A surface that mixes exposed tryptophans with lysines and aspartates poses a double chemical problem: a partner must cover flat, nonpolar rings while leaving the neighboring charges paired or in water. The putative ankyrin repeat protein R845 of Acanthamoeba polyphaga mimivirus presents such a surface, and its partner here is a helical minibinder of 63 residues. All structures and effects on binding below are computed estimates, presumably reasonable but never measured.

Target sequence: MVEYLVSLGADVRSNYDHAIKSAFENGHLQVIKYLISLGSDVSMHYDYILLRASRNGYIDVVKYLIEQGVDPRTNNDKAVRKASKNGRLEIVEYLVTLGADIRIDNDSAVRWASKNGHIKTVEFLVAKGADIRAKNDYSLRHSSKHGHIKMVEYLVAQGADVRADNDYAIKWASGKGHLEVVKYLVEKGADFRADNDCAVKWASQTGRVEIVEYLVSKGAVCPY

Starting binder: MSEEFIRQARSLKSRIEKATDLEEKLKLAEQLLFLAIKNFNRELYDEAAGMVAELEKEVSPAN

Backbone model:
Amino acid sequence: MVEYLVSLGADVRSNYDHAIKSAFENGHLQVIKYLISLGSDVSMHYDYILLRASRNGYIDVVKYLIEQGVDPRTNNDKAVRKASKNGRLEIVEYLVTLGADIRIDNDSAVRWASKNGHIKTVEFLVAKGADIRAKNDYSLRHSSKHGHIKMVEYLVAQGADVRADNDYAIKWASGKGHLEVVKYLVEKGADFRADNDCAVKWASQTGRVEIVEYLVSKGAVCPY
Amino acid sequence: MSEEFIRQARSLKSRIEKATDLEEKLKLAEQLLFLAIKNFNRELYDEAAGMVAELEKEVSPAN
Repeated sequence: MVEYLVSLGADVRSNYDHAIKSAFENGHLQVIKYLISLGSDVSMHYDYILLRASRNGYIDVVKYLIEQGVDPRTNNDKAVRKASKNGRLEIVEYLVTLGADIRIDNDSAVRWASKNGHIKTVEFLVAKGADIRAKNDYSLRHSSKHGHIKMVEYLVAQGADVRADNDYAIKWASGKGHLEVVKYLVEKGADFRADNDCAVKWASQTGRVEIVEYLVSKGAVCPY
Repeated sequence: MSEEFIRQARSLKSRIEKATDLEEKLKLAEQLLFLAIKNFNRELYDEAAGMVAELEKEVSPAN
């Protein structure tokens, strides 16, 4: 495939740049090395490639770029933030050994990893000092909204506020149908009647029968 | 439909249009959604849910 692309010979710079970016984006390190051996200068794309490889989990591409002198902290530590968001724990660990700052952008690394349910990545980030309470308990709020029960349990154990942002977590978990999250949040002191019984009203309007029954059994009031 | 509900919905929509920060827009759209839920207004619910979904893509693009 690589030799086929080179043999086409057409608009060398334009087509060559696209082929190189595609190879990096898809994690084809041997293709990348081959193109470089033919005299390609890919250094102008290194930051872009680092971010894509970090997002996609291509540890060998990430390590190669670092060996070529690419700054692992480029674009305000965007590589570690993208890797964290996508649960690429090995890359996150590697970038942290190189001095990446996981706290940049109001702890976005731990916030996005929590929202996406990447529990082992979040555990690592917390061990390295990430603030799971950043942006008004964004991590708990959005892990609850997306039904990540094990993440919710972990974040509460780490001191997250189940009532943050007007009981956002239980309102969204109820409307989205996440029964186990709803039960856990109530057990941990969420105000399931907050905002004029919004949680049970939303669950009712979306056909979440078990959540409605549970919340009513706890004293919530639904006019429906 | 109560005059208070209409005033609150109109106020939130105006604030959404005026906000320049995407995260603030999203927060306001979520408030509009909760307003619709509490008042059993299906039309506003569908409108606000659509805003929330679109703004969520803009705040956190897939790539």

In the starting complex, the binder's second helix lies across target Trp172, Cys198 and Trp202. The following loop reaches target Tyr224, and the third helix runs past target Lys145 toward Trp112 and Lys85. Each variant is made from the baseline, the best design so far, and compared with it.

The first variant is Lys38→Arg + Ser60→Asp. Binder Lys38, in the second helix, forms a salt bridge with target Asp195, while Ser60, in the third, hydrogen-bonds to target Lys85 and rests on Trp112. Should the binder carry both changes, its affinity is predicted to rise. Arg38 keeps the bridge and also touches target Asp195's neighbors Asn196 and Cys198, and Asp60 pairs with target Lys85 and Lys115. Either the wider packing or the added charge pairing could be responsible. This variant becomes the baseline.

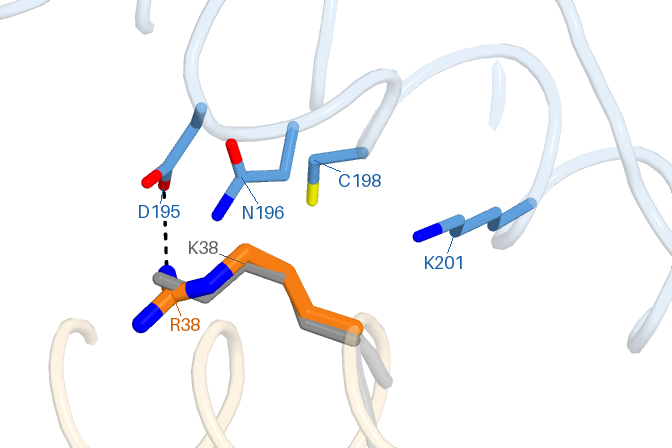
Lys38→Arg beside target Asp195, Asn196 and Cys198, with the old side chain gray, the new one orange and target residues blue. The close-ups each come from a single predicted structure, whose polar contacts are dashed; the description keeps to bonds found in a majority of the models.

Leu33→Asp + Glu56→Gln alters a second-helix leucine lying on target Trp172 and Trp202 and a third-helix glutamate paired with target Lys145. In the computation, the pair is predicted to weaken binding greatly. No reliable bound arrangement emerges. Burying a carboxylate against tryptophan rings is probably costly, and neutral glutamine cannot form a salt bridge.

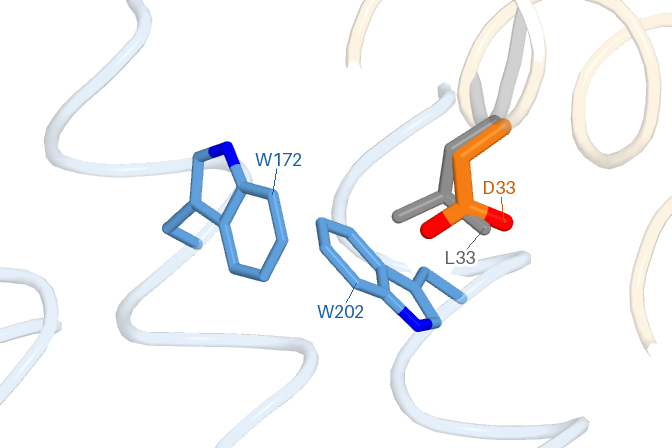
Leu33→Asp beside target Trp172 and Trp202.

In Phe40→Asp + Asn63→Val, the original loop phenylalanine contacts target Lys201, Gln205 and Tyr224, and the terminal asparagine contacts target Arg55. Set against the baseline, the variant is at a predicted disadvantage. Asp40 hydrogen-bonds to target Gln205 and Tyr224, and the Val63 backbone to Lys82. Binder positions 37 and 40 both lose their packing against target Lys201, which may contribute.

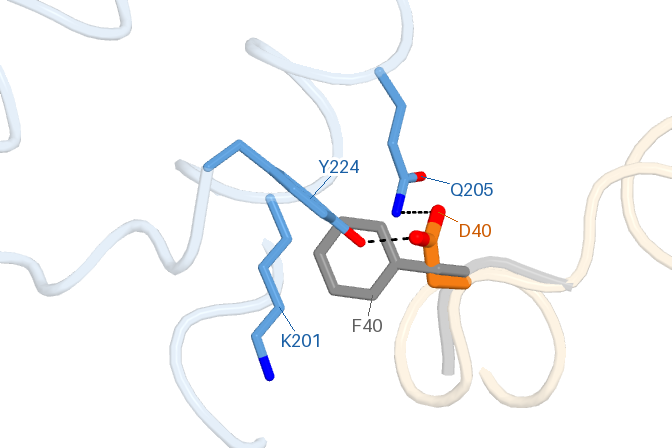
Phe40→Asp beside target Lys201, Gln205 and Tyr224.

Glu30→Ile + Ile37→His + Asp60→Leu spans the interface. In the second helix, Glu30 engages target Lys145, Tyr168 and Trp172, and Ile37 sits against target Cys198, Lys201 and Trp202; farther along, Asp60 pairs with its lysines. With these changes installed, the binder is expected to be far inferior. Its placement becomes uncertain, plausibly because acids are removed from beside lysines while a polar ring enters a nonpolar patch.

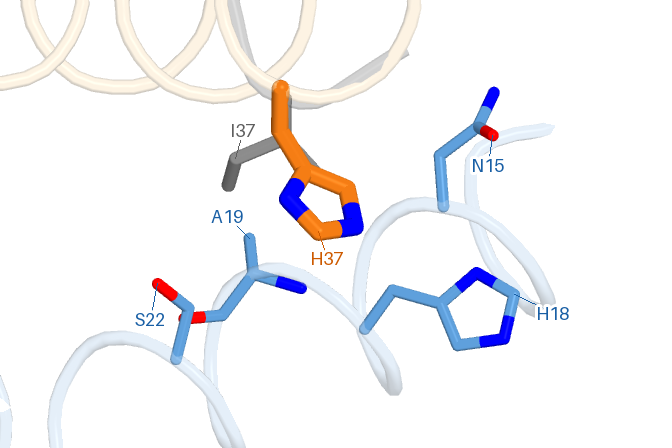
Ile37→His, with the old binder laid onto the new pose, near target Asn15, His18, Ala19 and Ser22.

Leu33→Trp + Glu56→Asp enlarges the residue on target Trp172 and Trp202 and shortens the acid paired with target Lys145. Should the binder carry these changes, its modelled affinity falls sharply. Trp33 still meets both rings, but Asp56 scarcely reaches the lysine, and binder Asp60 loses its bridge to target Lys115. The acid may be too short, or the bulky indole may displace the helices.

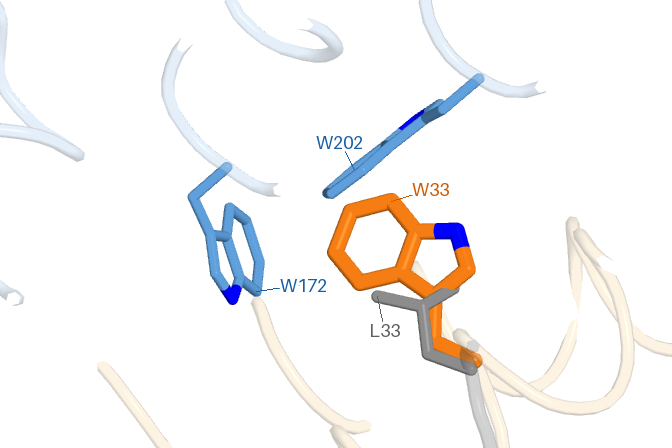
Leu33→Trp beside target Trp172 and Trp202.

Glu30→Asp + Asn63→Asp trims the glutamate that reaches target Lys145, Tyr168 and Trp172, and adds charge to the residue beside target Arg55. The calculation predicts much weaker binding. Asp63 gains salt bridges to target Arg55 and Lys82, but Asp30 gives up the glutamate's contacts and lies near the like charge of target Asp165. Binder Asp60 also loses its bridges. The likely lesson is that the same charge on a shorter side chain can land in a quite different environment.

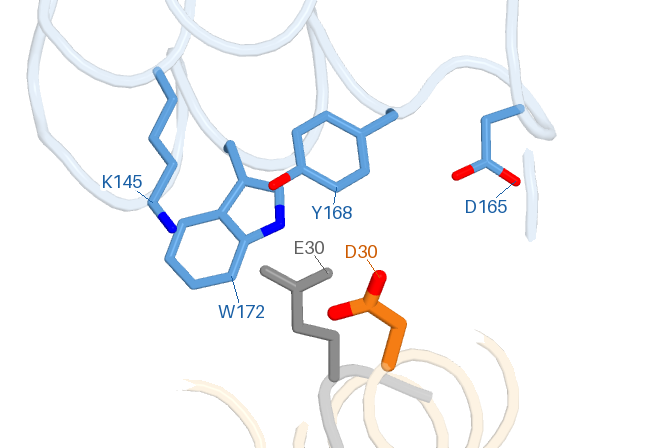
Glu30→Asp among target Lys145, Asp165, Tyr168 and Trp172.

Tyr45→Val + Asn63→Asp combines that terminal change beside target Arg55 with replacement of a third-helix tyrosine that only grazes target Trp202. Against the baseline, predicted binding is a tie. Val45 brushes target Gln205 and Asp63 pairs with target Arg55, while some packing is lost elsewhere. Since Asp63 is tolerated here, Asp30 is the likelier cause of the preceding loss.

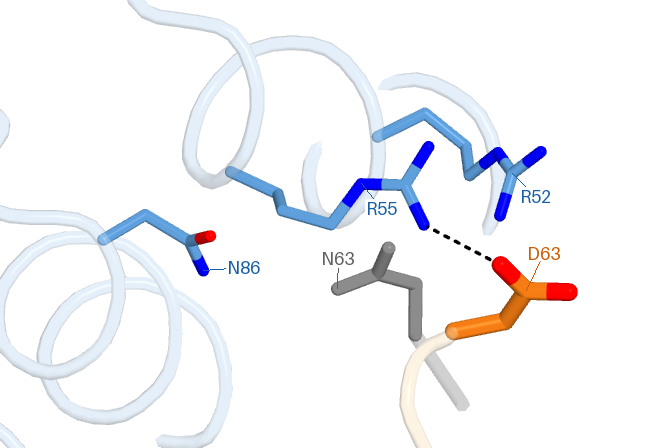
Asn63→Asp near target Arg52, Arg55 and Asn86.

Thr20→Ser + Phe40→Gly changes two loop residues, the first without a lasting target contact and the second lying against target Lys201, Gln205 and Tyr224. With both installed, the binder is predicted to be equivalent, and the baseline stays. The Gly40 backbone hydrogen-bonds to target Tyr224, and binder Lys27 gains a bridge to target Asp165. These may offset the missing ring, or the ring may contribute little.

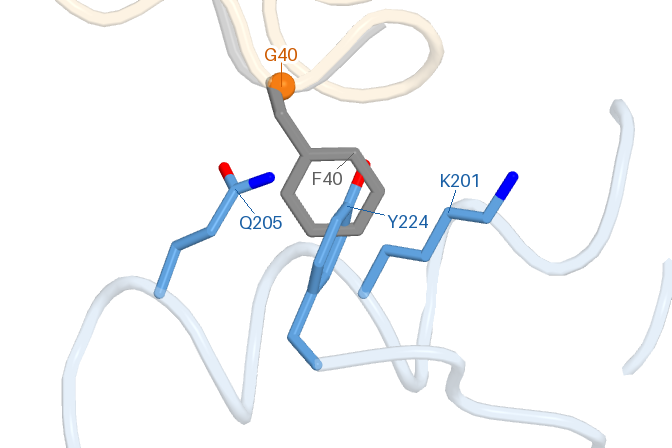
Phe40→Gly beside target Lys201, Gln205 and Tyr224.

Glu30→Asp + Arg42→Phe + Asn63→Val alters the glutamate on target Tyr168 and Trp172, a third-helix arginine with no persistent partner, and the terminus at target Arg55. Should the binder carry all three, its affinity is expected to drop steeply. The complex is too uncertain for contacts to be read, though the result fits the earlier suspicion that position 30 needs glutamate's reach.

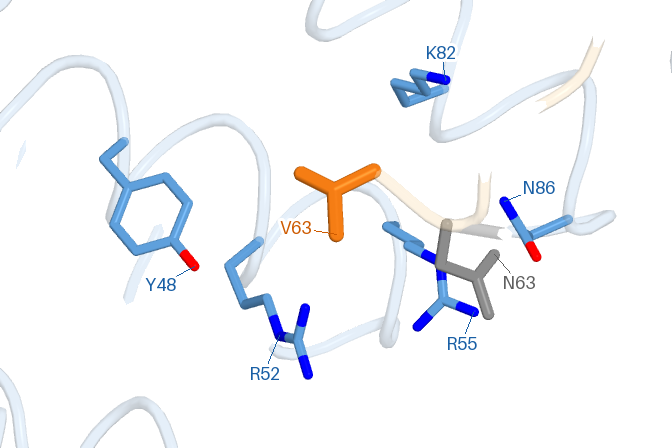
Asn63→Val near target Tyr48, Arg52, Arg55 and Lys82.

Phe34→His + Ile37→Trp acts on adjacent turns of the second helix. Phe34 nestles among target Lys171, Trp172, Cys198 and Trp202, and Ile37 shares the last two. The computation predicts a severe weakening of binding. It yields no dependable pose, perhaps because histidine is too polar for the first site, tryptophan too large for the second, or both.

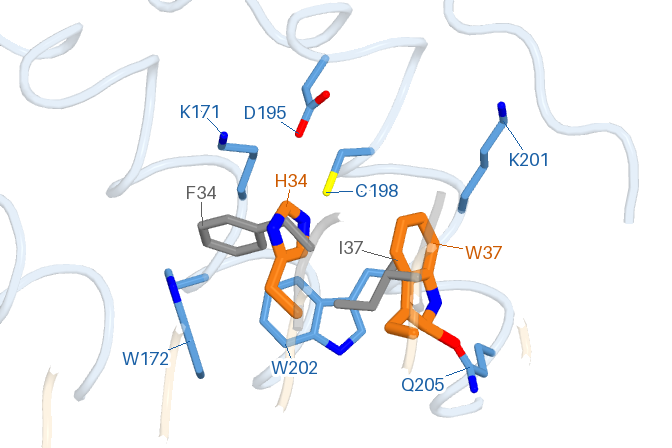
Phe34→His + Ile37→Trp among target Lys171, Trp172, Cys198, Lys201 and Trp202.

Arg38→Ile + Asp60→Met + Asn63→Trp puts nonpolar groups in place of the partners of target Asp195, of Lys85 and Lys115, and of Arg55, respectively. In modelled binding, the advantage goes to the baseline. All three find packing: Ile38 on target Asn196 and Cys198, Met60 on target Trp112 and the lysines, and Trp63 on target Tyr48 and Leu51. This apparently does not repay the lost salt bridges.

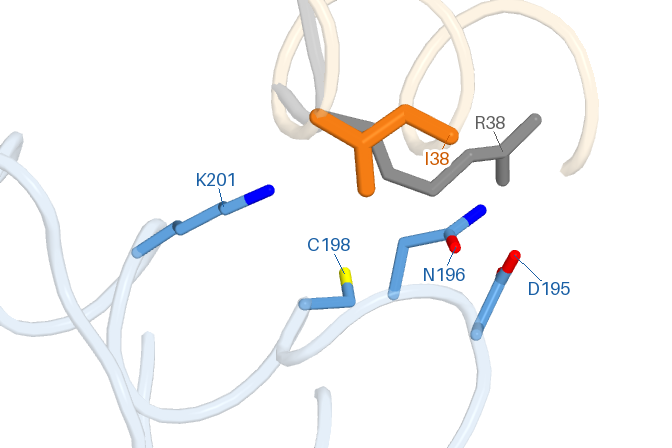
Arg38→Ile beside target Asp195, Asn196 and Cys198.

In Ala36→Ile + Phe40→Asp + Val59→Ile, the second-helix alanine has no regular target contact, the phenylalanine touches target Lys201, Gln205 and Tyr224, and the third-helix valine touches target Trp112. With these changes installed, the binder is predicted to be inferior. Asp40 hydrogen-bonds to target Gln205, but neither isoleucine holds a contact. Binder Phe34 leaves target Cys198 and binder Asp60 leaves target Trp112, suggesting a less favorable seating of the helices.

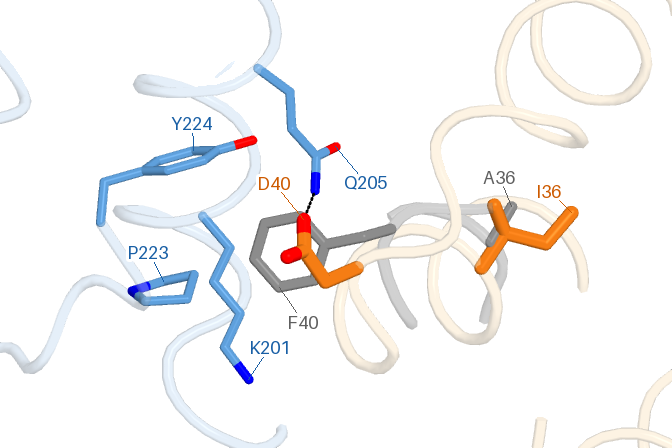
Ala36→Ile + Phe40→Asp, with target Lys201, Gln205, Pro223 and Tyr224.

Arg7→Ala + Ala36→Ile changes residues in the first and second helices, neither in steady contact with the target. Should the binder carry them, its computed affinity falls a long way. The new residues make no steady contact either, so direct interactions do not explain the loss. As in the other Ile36 variant, binder Phe34 trades target Cys198 for Tyr168, hinting at an effect through the binder's own fold.

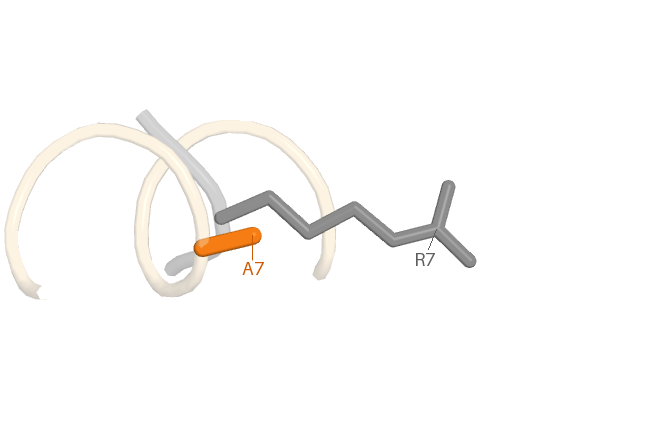
Arg7→Ala, with no target residue near enough to be drawn.

Phe40→Tyr + Asn63→Tyr adds a hydroxyl to the ring on target Lys201, Gln205 and Tyr224 and enlarges the residue at target Arg55. Binding is predicted to be essentially unchanged, and neither change is kept. Tyr40 preserves the old contacts, and Tyr63 lies on target Arg52 and Arg55. Contacts at a chain end may be worth little because a mobile segment must be ordered to make them.

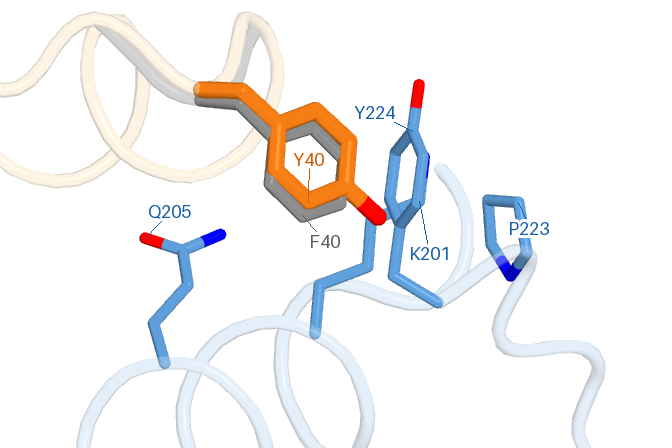
Phe40→Tyr beside target Lys201, Gln205, Pro223 and Tyr224.

Arg38→Lys + Val59→Ile + Asp60→Glu conserves the chemistry of the binder residues that meet target Asp195, Trp112, and Lys85 with Lys115, respectively. Against the baseline, a slight predicted advantage goes to the variant. The restored Lys38 keeps the bridge to target Asp195, and Ile59 skims target Trp112. Glu60 rests on that ring, with a backbone hydrogen bond to target Lys85 in place of the salt bridges. Binder Asn63 also settles on the ring, which may account for the small gain. All three changes enter the baseline.

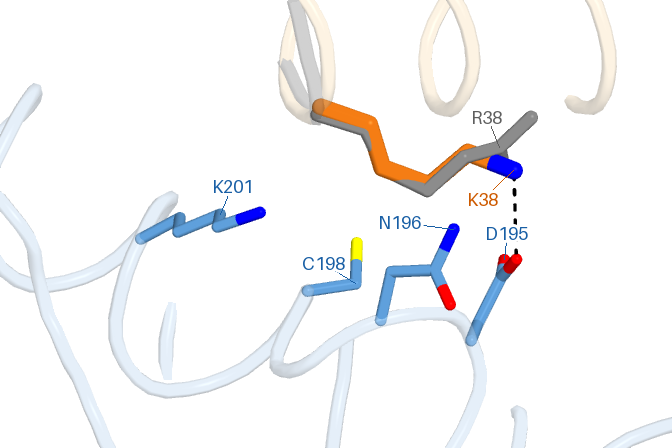
Arg38→Lys beside target Asp195, Asn196 and Cys198.

Phe34→Tyr + Pro61→Ala modifies the ring among target Lys171, Trp172, Cys198 and Trp202 and replaces a third-helix proline that hardly meets target Lys82. With both installed, the binder is expected to be superior. Tyr34 retains the packing and adds a hydrogen bond to target Trp172, although binder Glu30 loses its bridge to target Lys145. Ala61 has no lasting contact. The new hydrogen bond is a plausible cause, but alanine may also steady the helix. This variant becomes the baseline.

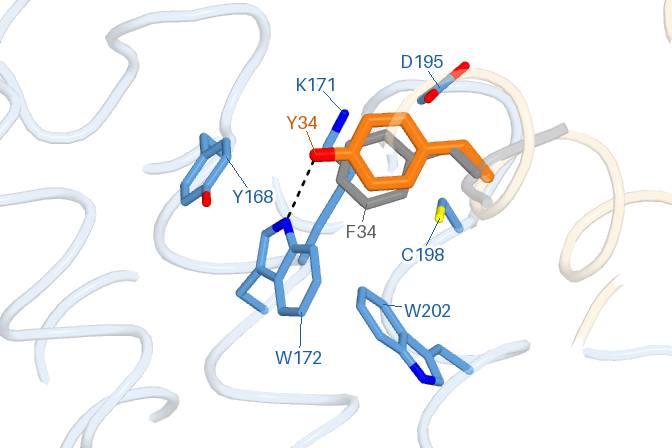
Phe34→Tyr among target Lys171, Trp172, Cys198 and Trp202.

Glu23→Tyr + Ile37→His replaces a second-helix acid paired with target Lys135 and the isoleucine on target Cys198, Lys201 and Trp202. Should the binder carry this pair, its predicted affinity plunges. No trustworthy complex results, as with the earlier variants that replace Ile37. That pattern suggests a need for a compact nonpolar group, though the position never changes alone and the loss of the acid may matter too.

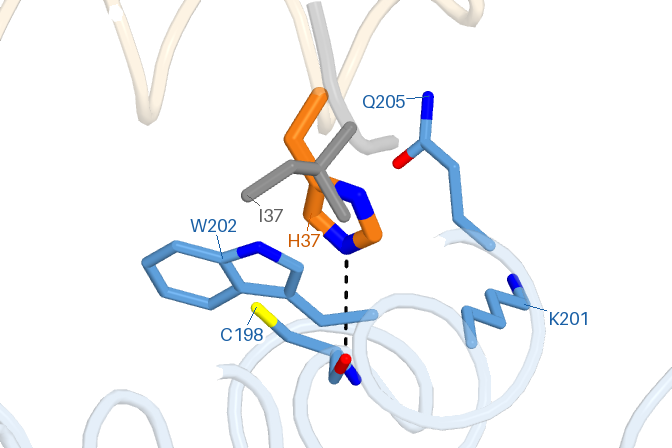
Ile37→His beside target Cys198, Lys201, Trp202 and Gln205.

Lys38→Arg + Phe40→Asp revisits the lysine paired with target Asp195 and the ring on target Lys201, Gln205, Pro223 and Tyr224. The calculation leaves binding about level, so the baseline stands. Arg38 keeps the bridge, and binder Asp40 and Arg42 hydrogen-bond to target Gln205, possibly compensating as binder Tyr34 loses packing on the tryptophans. The cost of Asp40, if any, seems to depend on its context.

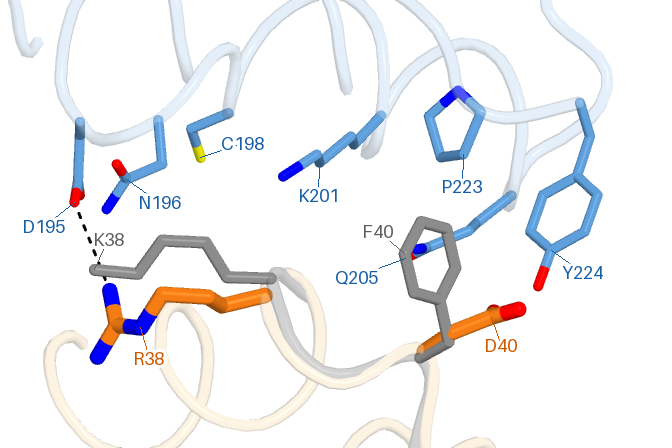
Lys38→Arg + Phe40→Asp near target Asp195, Lys201, Gln205 and Tyr224.

Tyr34→Ile + Ile59→Trp + Asn63→Glu replaces the ring hydrogen-bonded to target Trp172 and two residues now resting on target Trp112. In predicted binding, the baseline has the advantage. Ile34 retains only target Cys198 and Trp202, Trp59 extends to target Tyr138, and Glu63 hydrogen-bonds to target Trp112 but approaches the like charge of Asp105. Reduced coverage at position 34 and this repulsion may together outweigh the additions.

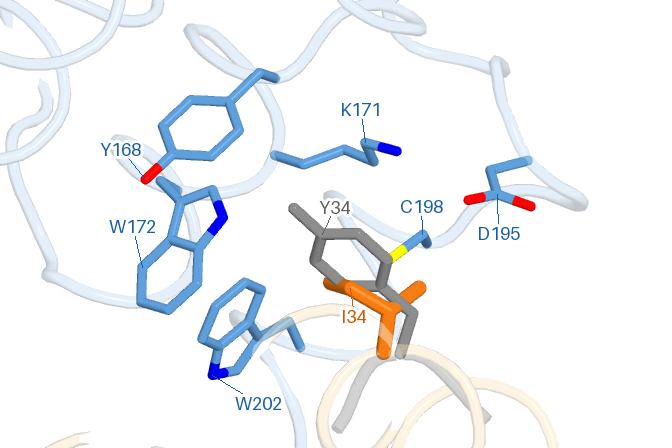
Tyr34→Ile among target Lys171, Trp172, Cys198 and Trp202.

The best design overall differs from the start by Phe34→Tyr + Val59→Ile + Ser60→Glu + Pro61→Ala. It is predicted to bind far better than the starting binder, with a confidently modelled interface.

Final binder: MSEEFIRQARSLKSRIEKATDLEEKLKLAEQLLYLAIKNFNRELYDEAAGMVAELEKEIEAAN

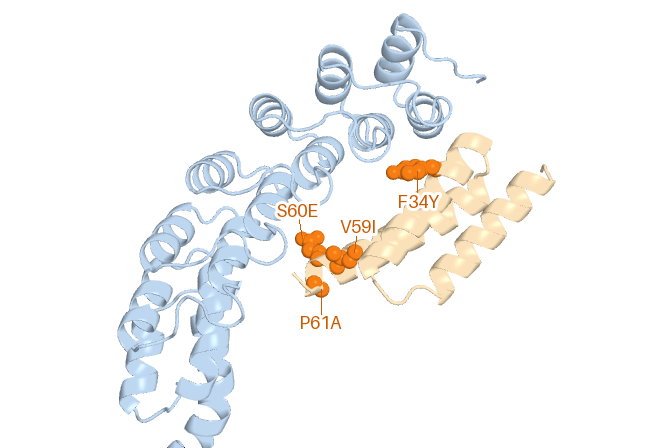
The whole final complex, with the target pale blue, the binder pale orange and side chains that differ from the start as orange spheres.

The predictions favor a binder whose second helix covers target Trp172, Cys198 and Trp202 with closely fitted side chains: leucine at 33, isoleucine at 37 and an aromatic ring at 34, preferably a tyrosine that can also hydrogen-bond. Around this core they favor long, charged residues. Binder Glu30 reaches target Tyr168, binder Glu23 and Glu56 pair with target Lys135 and Lys145, and lysine or arginine at binder position 38 pairs with target Asp195. At the far end, binder Ile59, Glu60 and Asn63 cover target Trp112, with the acid lying beside target Lys85.

Binder positions 40, 45 and 63 appear more forgiving. The predictions disfavor polar or oversized groups at 33 and 37, shorter acids at 30 and 56, nonpolar replacements for the charged rim, and added bulk at 36, even though that residue has no steady target contact. Because every variant combines changes, these preferences are inferences, strongest where the same pattern recurs.